A nanobody against a uracil-C5-methylase: what each substitution does at the interface

The surface this nanobody covers is small, polar and rich in acidic side chains. It belongs to a tRNA/tmRNA/rRNA uracil-C5-methylase (TrmA/RlmC/RlmD family) from Sphingomonadales, and the sequence shown may be only one domain of it. Structures and outcomes alike are computed, not measured, so the binding effects reported here are plausible predictions and nothing more.

Target sequence: MIEAAWGSPIEVERRRRIRLAVWAYAYEFLDVSLVSDHRFDEEAQLVDLKVSTGHRQLDAFFRKHFQAYTGQWVRSHPDLRRLAAYTQAVVDGFQAQKAP
Starting nanobody sequence: QVQLQESGGGLVQAGGSLRLSCAVSGSGFTIYRTDWYRQAPGKQRELVASLKSSGITYYADSVKGRFTITRDNAKNTVYLQMNSLKPEDTAVYYCHASVTYYDDPDYTYRYWGQGTQVTVSS

In silico complex, binder last:
Amino acid sequence: MIEAAWGSPIEVERRRRIRLAVWAYAYEFLDVSLVSDHRFDEEAQLVDLKVSTGHRQLDAFFRKHFQAYTGQWVRSHPDLRRLAAYTQAVVDGFQAQKAP
Amino acid sequence: QVQLQESGGGLVQAGGSLRLSCAVSGSGFTIYRTDWYRQAPGKQRELVASLKSSGITYYADSVKGRFTITRDNAKNTVYLQMNSLKPEDTAVYYCHASVTYYDDPDYTYRYWGQGTQVTVSS
Repeated sequence: MIEAAWGSPIEVERRRRIRLAVWAYAYEFLDVSLVSDHRFDEEAQLVDLKVSTGHRQLDAFFRKHFQAYTGQWVRSHPDLRRLAAYTQAVVDGFQAQKAP
Repeated sequence: QVQLQESGGGLVQAGGSLRLSCAVSGSGFTIYRTDWYRQAPGKQRELVASLKSSGITYYADSVKGRFTITRDNAKNTVYLQMNSLKPEDTAVYYCHASVTYYDDPDYTYRYWGQGTQVTVSS
């Protein structure tokens, strides 16, 4: 597969899907709101499921399970362990910024 | 601060109905969404129904057509009407709300009720 250029529609879509998965995981599993619910919903509505990002398993996962108005689809993520570890690191950094 | 008080849980036979209520108290915020979650022993908590301030709803596949979430804005109370109950609906049901305070508009704050037990006997 040919890597998409940075800033291309494919790279924008791929990064959007990664952000949404991280935000949904934090919300549903960790009780942490990394972004407001309104911002999550706005970003989720921009997902274009017809885009093939070059990651076959994640593309199939999003086409099968993604719904714009809920994060519940994240529970079916094909690599939950890696997502959990990455999300925990993001949450730790987020909480360090908010601590007095 | 925001407080959520659930009521309406109990024991009911399969095929029966219950209506759960969740009263939301407090001031200085707007509610973005209200939800009902449930958790059975030994299982992860799951979202059952959600109602956004826009009117958009979500239902888990296991409850579609049987459960209805509604809100009475005058009483600031959210309801879950549960019909055609099954033993697998047995769980503690939690009310959950996400809110935005007027003086902190970029953050969502989340609140949980204490839970109300629903037991469906066969």

Residues are numbered sequentially along each chain as shown, not by an antibody scheme. On the target, helix residues Y27, E28, D37, H38 and D41 meet the binder, along with loop residues such as D31, S36, Y69 and T70. Basic residues R75 and K98 lie at the edges. On the binder, the three CDR loops make most of the contacts, helped by framework residues Y37, Q44, R45 and L47.

1. Q: What happens in trial 1, R33E/T108N? In the starting design, binder R33 (CDR1) rests on target Y27, while T108 (CDR3) lies against S36 and D37 and hydrogen-bonds to the backbone of D37. A: The variant is far inferior by the score, and the starting design stays the best so far. The model does not settle on a trustworthy placement, so no new contacts can be read. One likely reason is that E33 brings negative charge to an already acidic surface, but the pair cannot be separated.

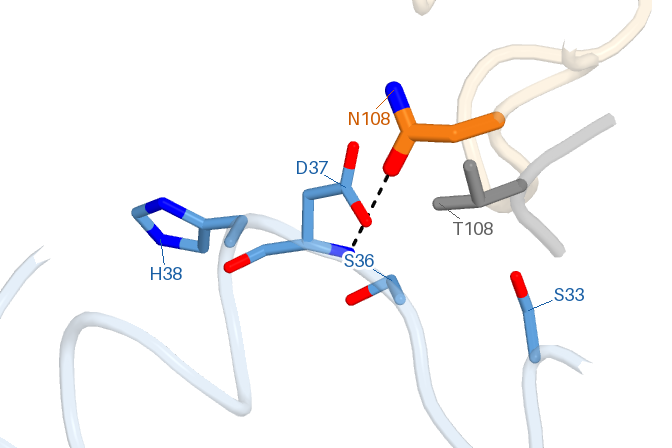
Close-up of T108N near target residues S33, S36, D37 and H38, with the old side chain gray, the new one orange and the target blue. Dashes in these pictures mark polar contacts in a single prediction; the text follows the consensus of the predictions, so the two can differ.

2. Q: What does trial 2, R110D, do? Binder R110 (CDR3) forms a salt bridge with target D31, hydrogen-bonds to the backbone of Y27 and lies against both residues. A: It is predicted to bind much more weakly, and the best design so far is unchanged. The modelled complex is too uncertain to show what D110 touches. The probable cause is charge: an aspartate facing D31 would replace attraction with repulsion.

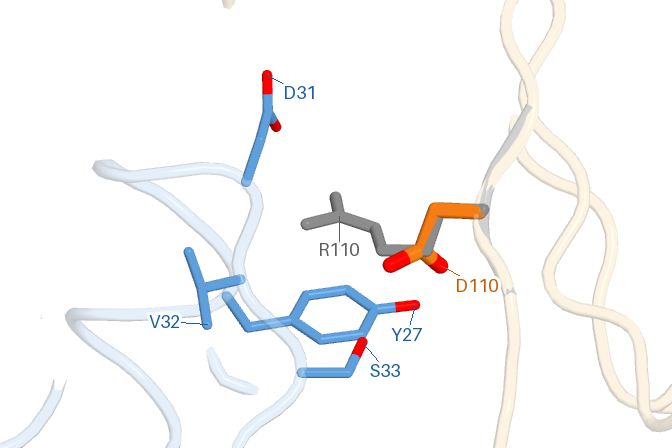
Close-up of R110D near target residues Y27, D31, V32 and S33, with the variant laid onto the earlier design's pose.

3. Q: And trial 3, Y32N/R110M? Binder Y32 (CDR1) sits against target D37, H38 and D41 and hydrogen-bonds to D41; R110 holds D31 and Y27 as before. A: Predicted binding is strongly reduced, and the substitutions are not kept. Again there is no reliable set of new contacts. Methionine is uncharged and cannot form the salt bridge with D31, which may contribute, though the loss of the tyrosine could matter as much.

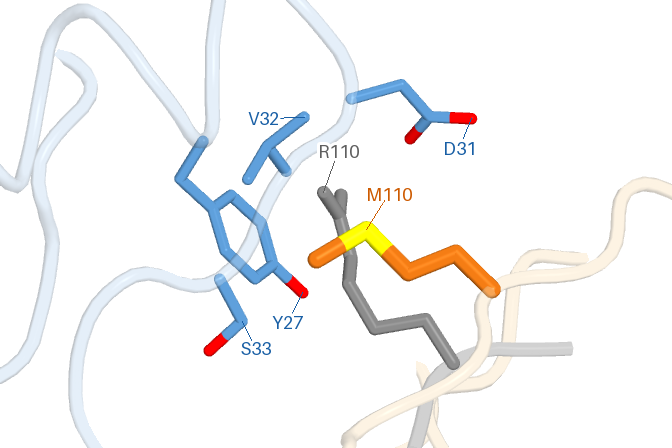
Close-up of R110M near target residues Y27, D31, V32 and S33.

4. Q: How does trial 4, S98G/D106E, fare? Binder S98 (CDR3) hydrogen-bonds to target D37, and its neighbor in the same loop, D106, only grazes S36. A: The predicted effect is strongly negative, so the best design so far stands. The model gives no dependable view of G98 or E106. Glycine has no side chain with which to replace the serine's hydrogen bond, a plausible part of the loss, but D106E was changed at the same time.

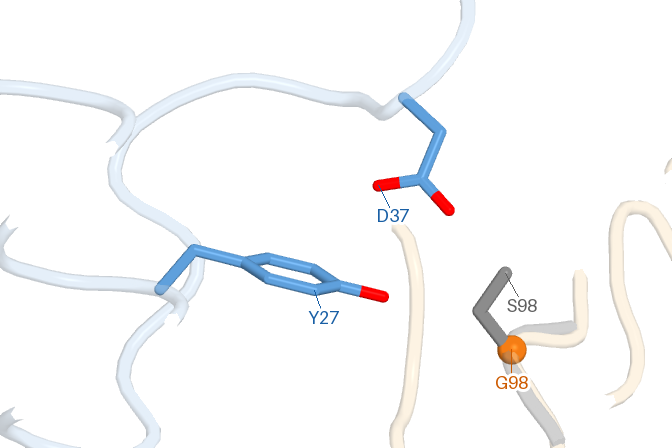
Close-up of S98G near target residues Y27 and D37.

5. Q: What does trial 5, H96W, change? Binder H96 (CDR3) has only a slight contact with target Y27. A: The substitution is predicted to diminish binding greatly and is dropped. Where W96 would sit is unclear, because the model is not confident in the complex. So small a contact does not explain so large a fall; tryptophan's extra bulk may be hard to accommodate here.

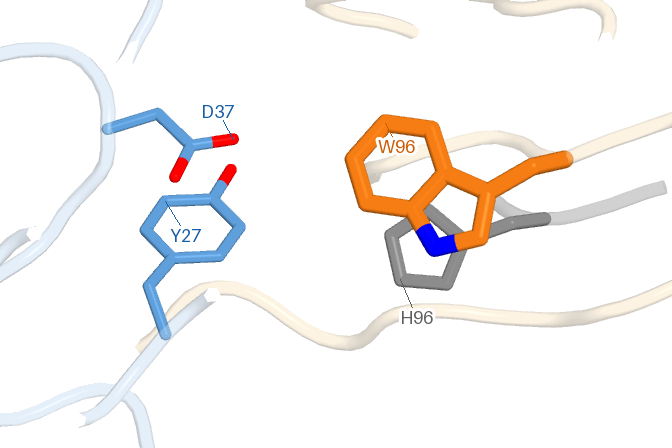
Close-up of H96W near target residues Y27 and D37.

6. Q: What of trial 6, H96Y/S98Y? In the best design so far, H96 brushes target Y27 and S98 hydrogen-bonds to D37. A: By the score this variant is far inferior, and it is not carried forward. No new contacts can be trusted. Both substitutions put a large aromatic ring where a smaller side chain was, so crowding is a reasonable guess, with the share of each unknown.

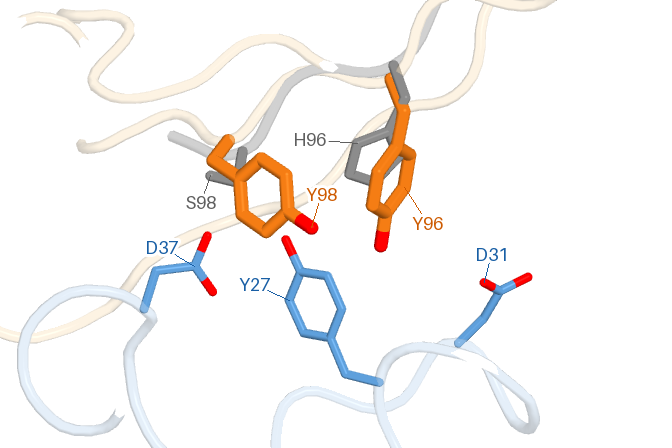
Close-up of S98Y and H96Y near target residues Y27, D31 and D37, with the variant laid onto the earlier design's pose.

7. Q: What does trial 7, Y32L/Y107D, do? Y32 contacts target D37, H38 and D41, with a hydrogen bond to D41, and Y107 (CDR3) lies against K98. A: Predicted binding drops steeply, leaving the best design so far in place. The computed complex is too unsure to reveal a contact for L32 or D107. Leucine cannot hydrogen-bond to D41 through its side chain, which probably hurts; the effect of D107 cannot be told apart.

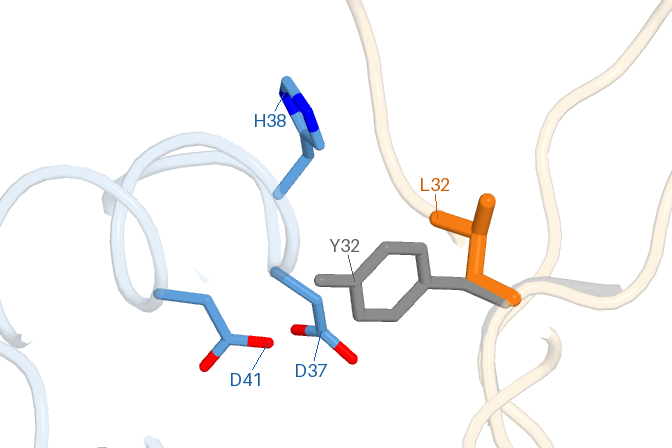
Close-up of Y32L near target residues D37, H38 and D41, with the variant laid onto the earlier design's pose.

8. Q: What does trial 8, K52R, do? Binder K52 (CDR2) forms a salt bridge with target D41 and hydrogen-bonds to the backbone of Y69. A: It is predicted to bind more tightly, and K52R becomes part of the best design so far. R52 keeps both interactions and also lies against the side of Y69. Arginine is as positively charged as lysine but larger, which may let it satisfy D41 and cover Y69 together.

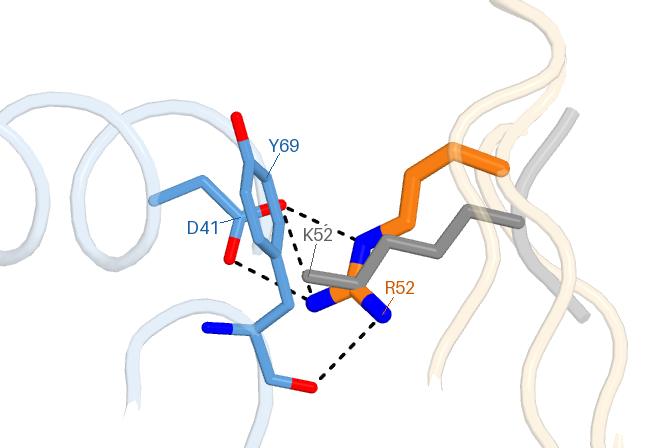
Close-up of K52R near target residues D41 and Y69.

9. Q: With R52 in place, what does trial 9, Y32F/Y58L, do? Y32 still touches target D37, H38 and D41 and hydrogen-bonds to D41, while Y58 (CDR2) lies against T70. A: The variant is predicted to bind far more weakly, so neither substitution is kept. Its new contacts cannot be read with confidence. Phenylalanine keeps the ring but lacks the hydroxyl, so the bond to D41 cannot form; that may explain part of the loss, with L58 an equally possible contributor.

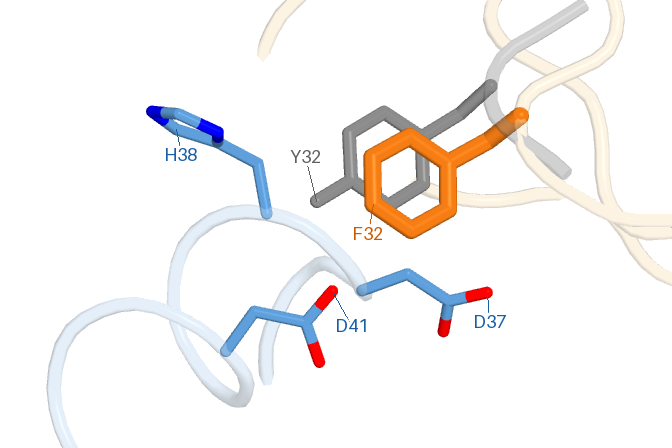
Close-up of Y32F near target residues D37, H38 and D41.

10. Q: What does trial 10, H96Y, show on its own? H96 makes just a light contact with target Y27. A: The predicted effect is negative and large, and H96 stays. The model again offers no firm position for Y96. Here one substitution is enough for a steep fall without any change at S98. As with tryptophan, the larger side chain may not fit, although the contacts themselves do not prove it.

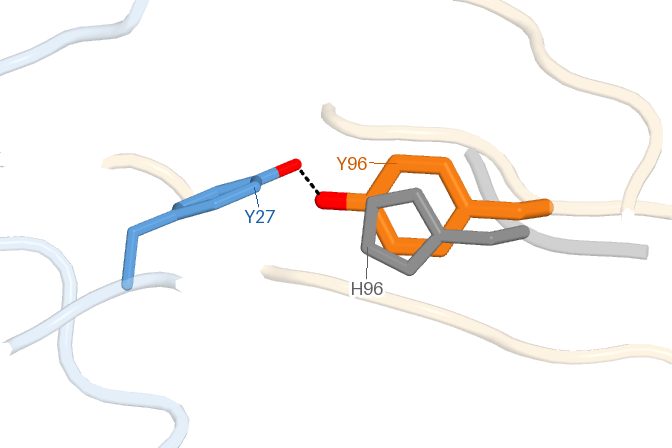
Close-up of H96Y near target residue Y27.

11. Q: What does trial 11, Y32V, do? Y32 lies across target D37, H38 and D41 and hydrogen-bonds to D41. A: This single substitution is predicted to diminish binding severely, and the best design so far keeps its tyrosine. No confident arrangement emerges for V32. Valine is small and nonpolar, so it probably gives up both the hydrogen bond and much of the contact area.

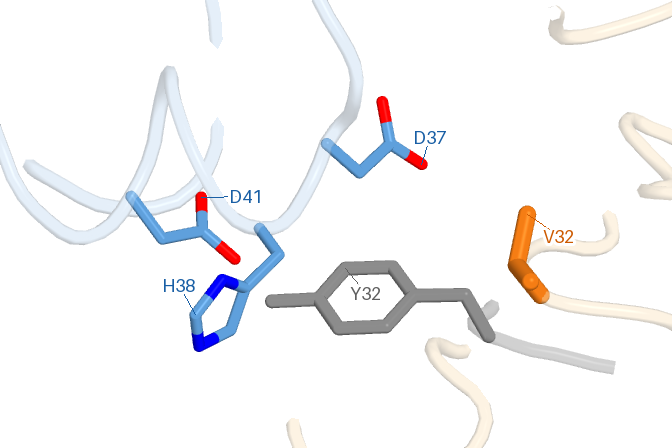
Close-up of Y32V near target residues D37, H38 and D41.

12. Q: What does trial 12, I56S, do? Binder I56 (CDR2) rests against target Y69. A: It is inferior by the score, by a plain margin rather than a collapse, and is set aside. S56 still touches Y69, but elsewhere the hydrogen bond from the backbone of binder R45 to target R75 disappears. Serine is smaller and more polar than isoleucine, so it likely covers the aromatic ring less well.

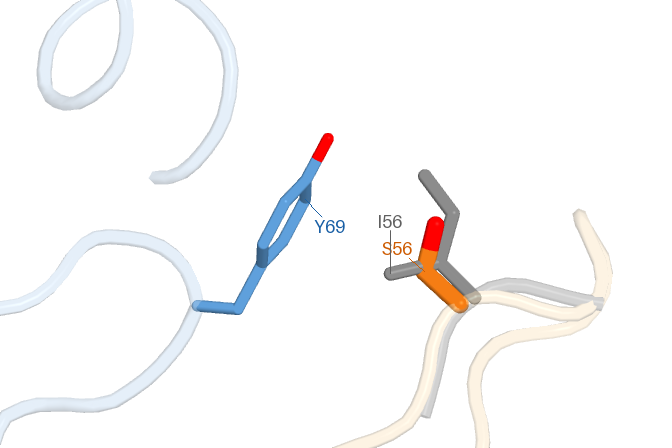
Close-up of I56S near target residue Y69.

13. Q: What does trial 13, Y32L/Y58Q, do? Y32 contacts target D37, H38 and D41, including its hydrogen bond to D41, and Y58 touches T70. A: Predicted binding is much reduced, and the best design so far does not change. The contacts of L32 and Q58 remain unknown, as the modelled complex is not reliable. Losing the tyrosine's polar, aromatic side chain at position 32 is a likely factor, but this trial cannot say what Q58 does.

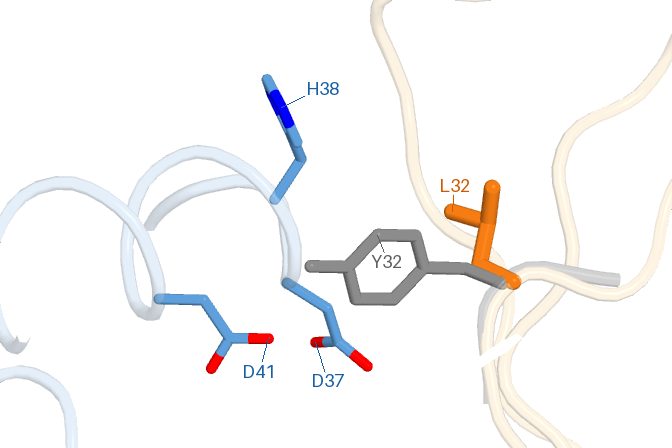
Close-up of Y32L near target residues D37, H38 and D41, with the variant laid onto the earlier design's pose.

14. Q: What does trial 14, R33L, do? R33 lies against target Y27. A: The variant is far inferior by the score, and R33 is retained. L33 has no position that the model supports. Leucine could still touch an aromatic ring, so the missing positive charge, on a surface with E28 and D31 nearby, is the likelier problem.

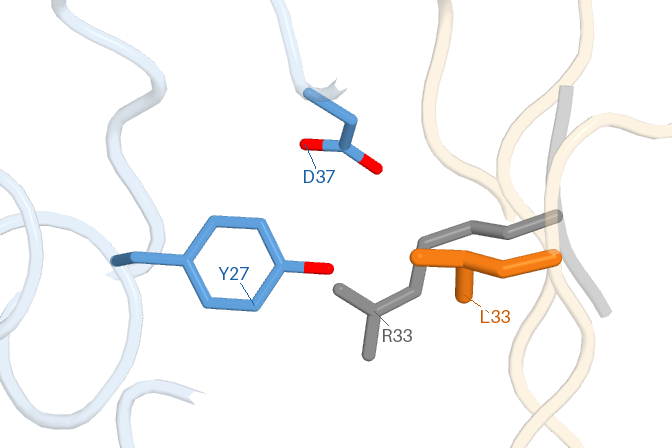
Close-up of R33L near target residues Y27 and D37.

15. Q: What does trial 15, Y102P/Y107Q, do? Binder Y102 (CDR3) has no steady contact with the target, while Y107 lies against K98. A: The pair is predicted to boost binding, and both substitutions join R52 in the best design so far. P102 still has no lasting contact, whereas Q107 now hydrogen-bonds to K98. That polar link to a charged lysine may help, but the gain belongs to the pair, since neither was tried alone.

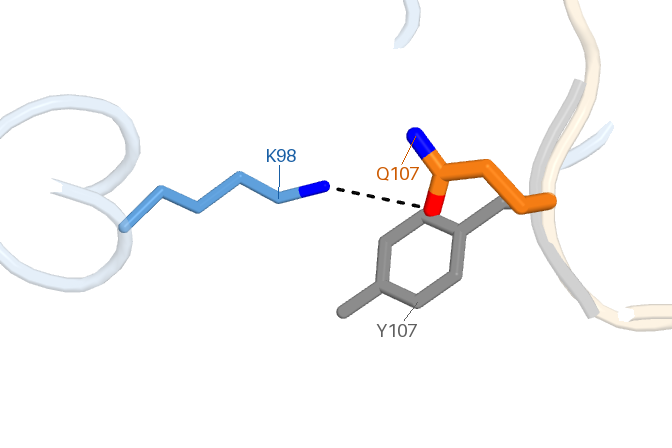
Close-up of Y107Q near target residue K98.

16. Q: What does trial 16, Y58F, do? Y58 rests on target T70. A: Predicted binding is essentially unchanged, so the best design so far keeps Y58. F58 still sits on T70, though binder R33 no longer lies against Y27 in this model. The shared aromatic ring probably does most of the work here, and the hydroxyl seems to matter little.

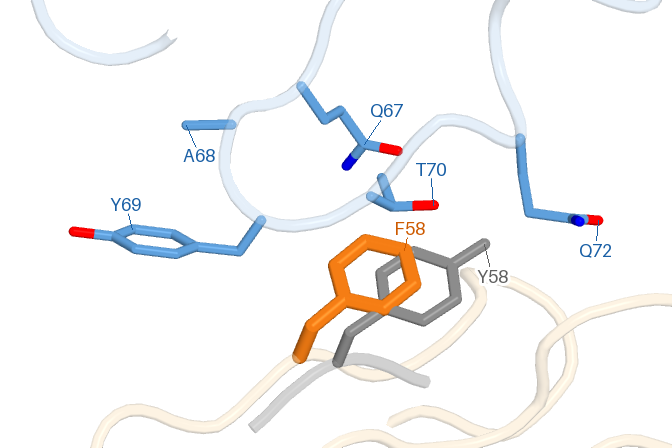
Close-up of Y58F near target residues Q67, A68, Y69, T70 and Q72.

17. Q: What does trial 17, Y32H, do? Y32 still contacts target D37, H38 and D41 and hydrogen-bonds to D41. A: It is predicted to bind far more weakly and is not adopted. This time the new contacts are visible: H32 merely skims H38, and T108 no longer lies against S36. Histidine is smaller than tyrosine, so it likely reaches too little of this patch.

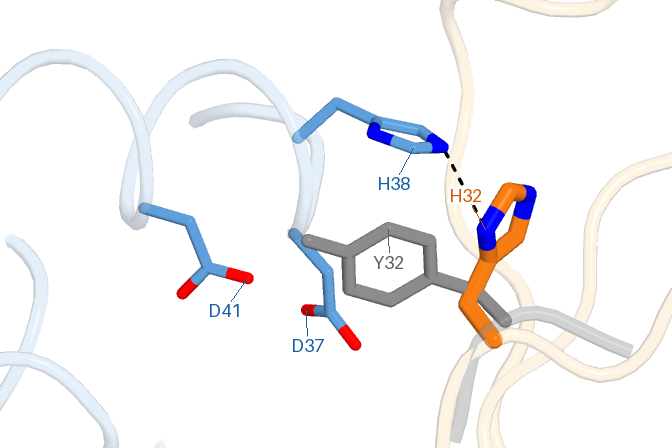
Close-up of Y32H near target residues D37, H38 and D41.

The overall best is therefore the design from trial 15, which carries K52R/Y102P/Y107Q and scores far better than the start. Its predicted interface is held with moderate confidence.

Final nanobody sequence: QVQLQESGGGLVQAGGSLRLSCAVSGSGFTIYRTDWYRQAPGKQRELVASLRSSGITYYADSVKGRFTITRDNAKNTVYLQMNSLKPEDTAVYYCHASVTYPDDPDQTYRYWGQGTQVTVSS

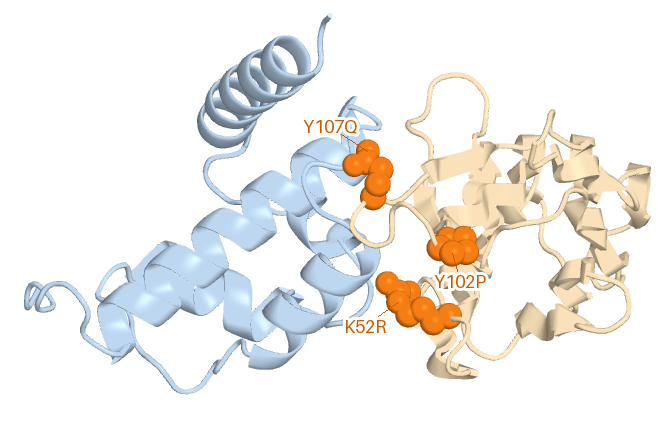
The whole final complex, with the target pale blue, the binder pale orange and the side chains that differ from the start shown as orange spheres.

What does this target want from a binder? The predictions favor positive charge against its acidic face. Arginine at 52 serves D41 and Y69, arginine at 110 pairs with D31, and arginine at 33 should stay, since leucine alone fails there. Position 32 wants tyrosine, both ring and hydroxyl: valine and histidine each fail alone, and asparagine, leucine and phenylalanine fail in combinations. Position 58 accepts either tyrosine or phenylalanine, while 56 prefers greasy isoleucine to serine against Y69.

In CDR3, the predictions favor keeping H96 and avoiding larger aromatic residues there. S98 is best left alone, though it was only changed alongside other residues. Near K98, a polar glutamine at 107 looks promising, with its credit shared with P102. Above all, avoid placing acidic side chains beside the target's own acids, as R110D suggests most directly. The framework contacts at Y37, Q44, R45 and L47 were never varied, so their importance remains open.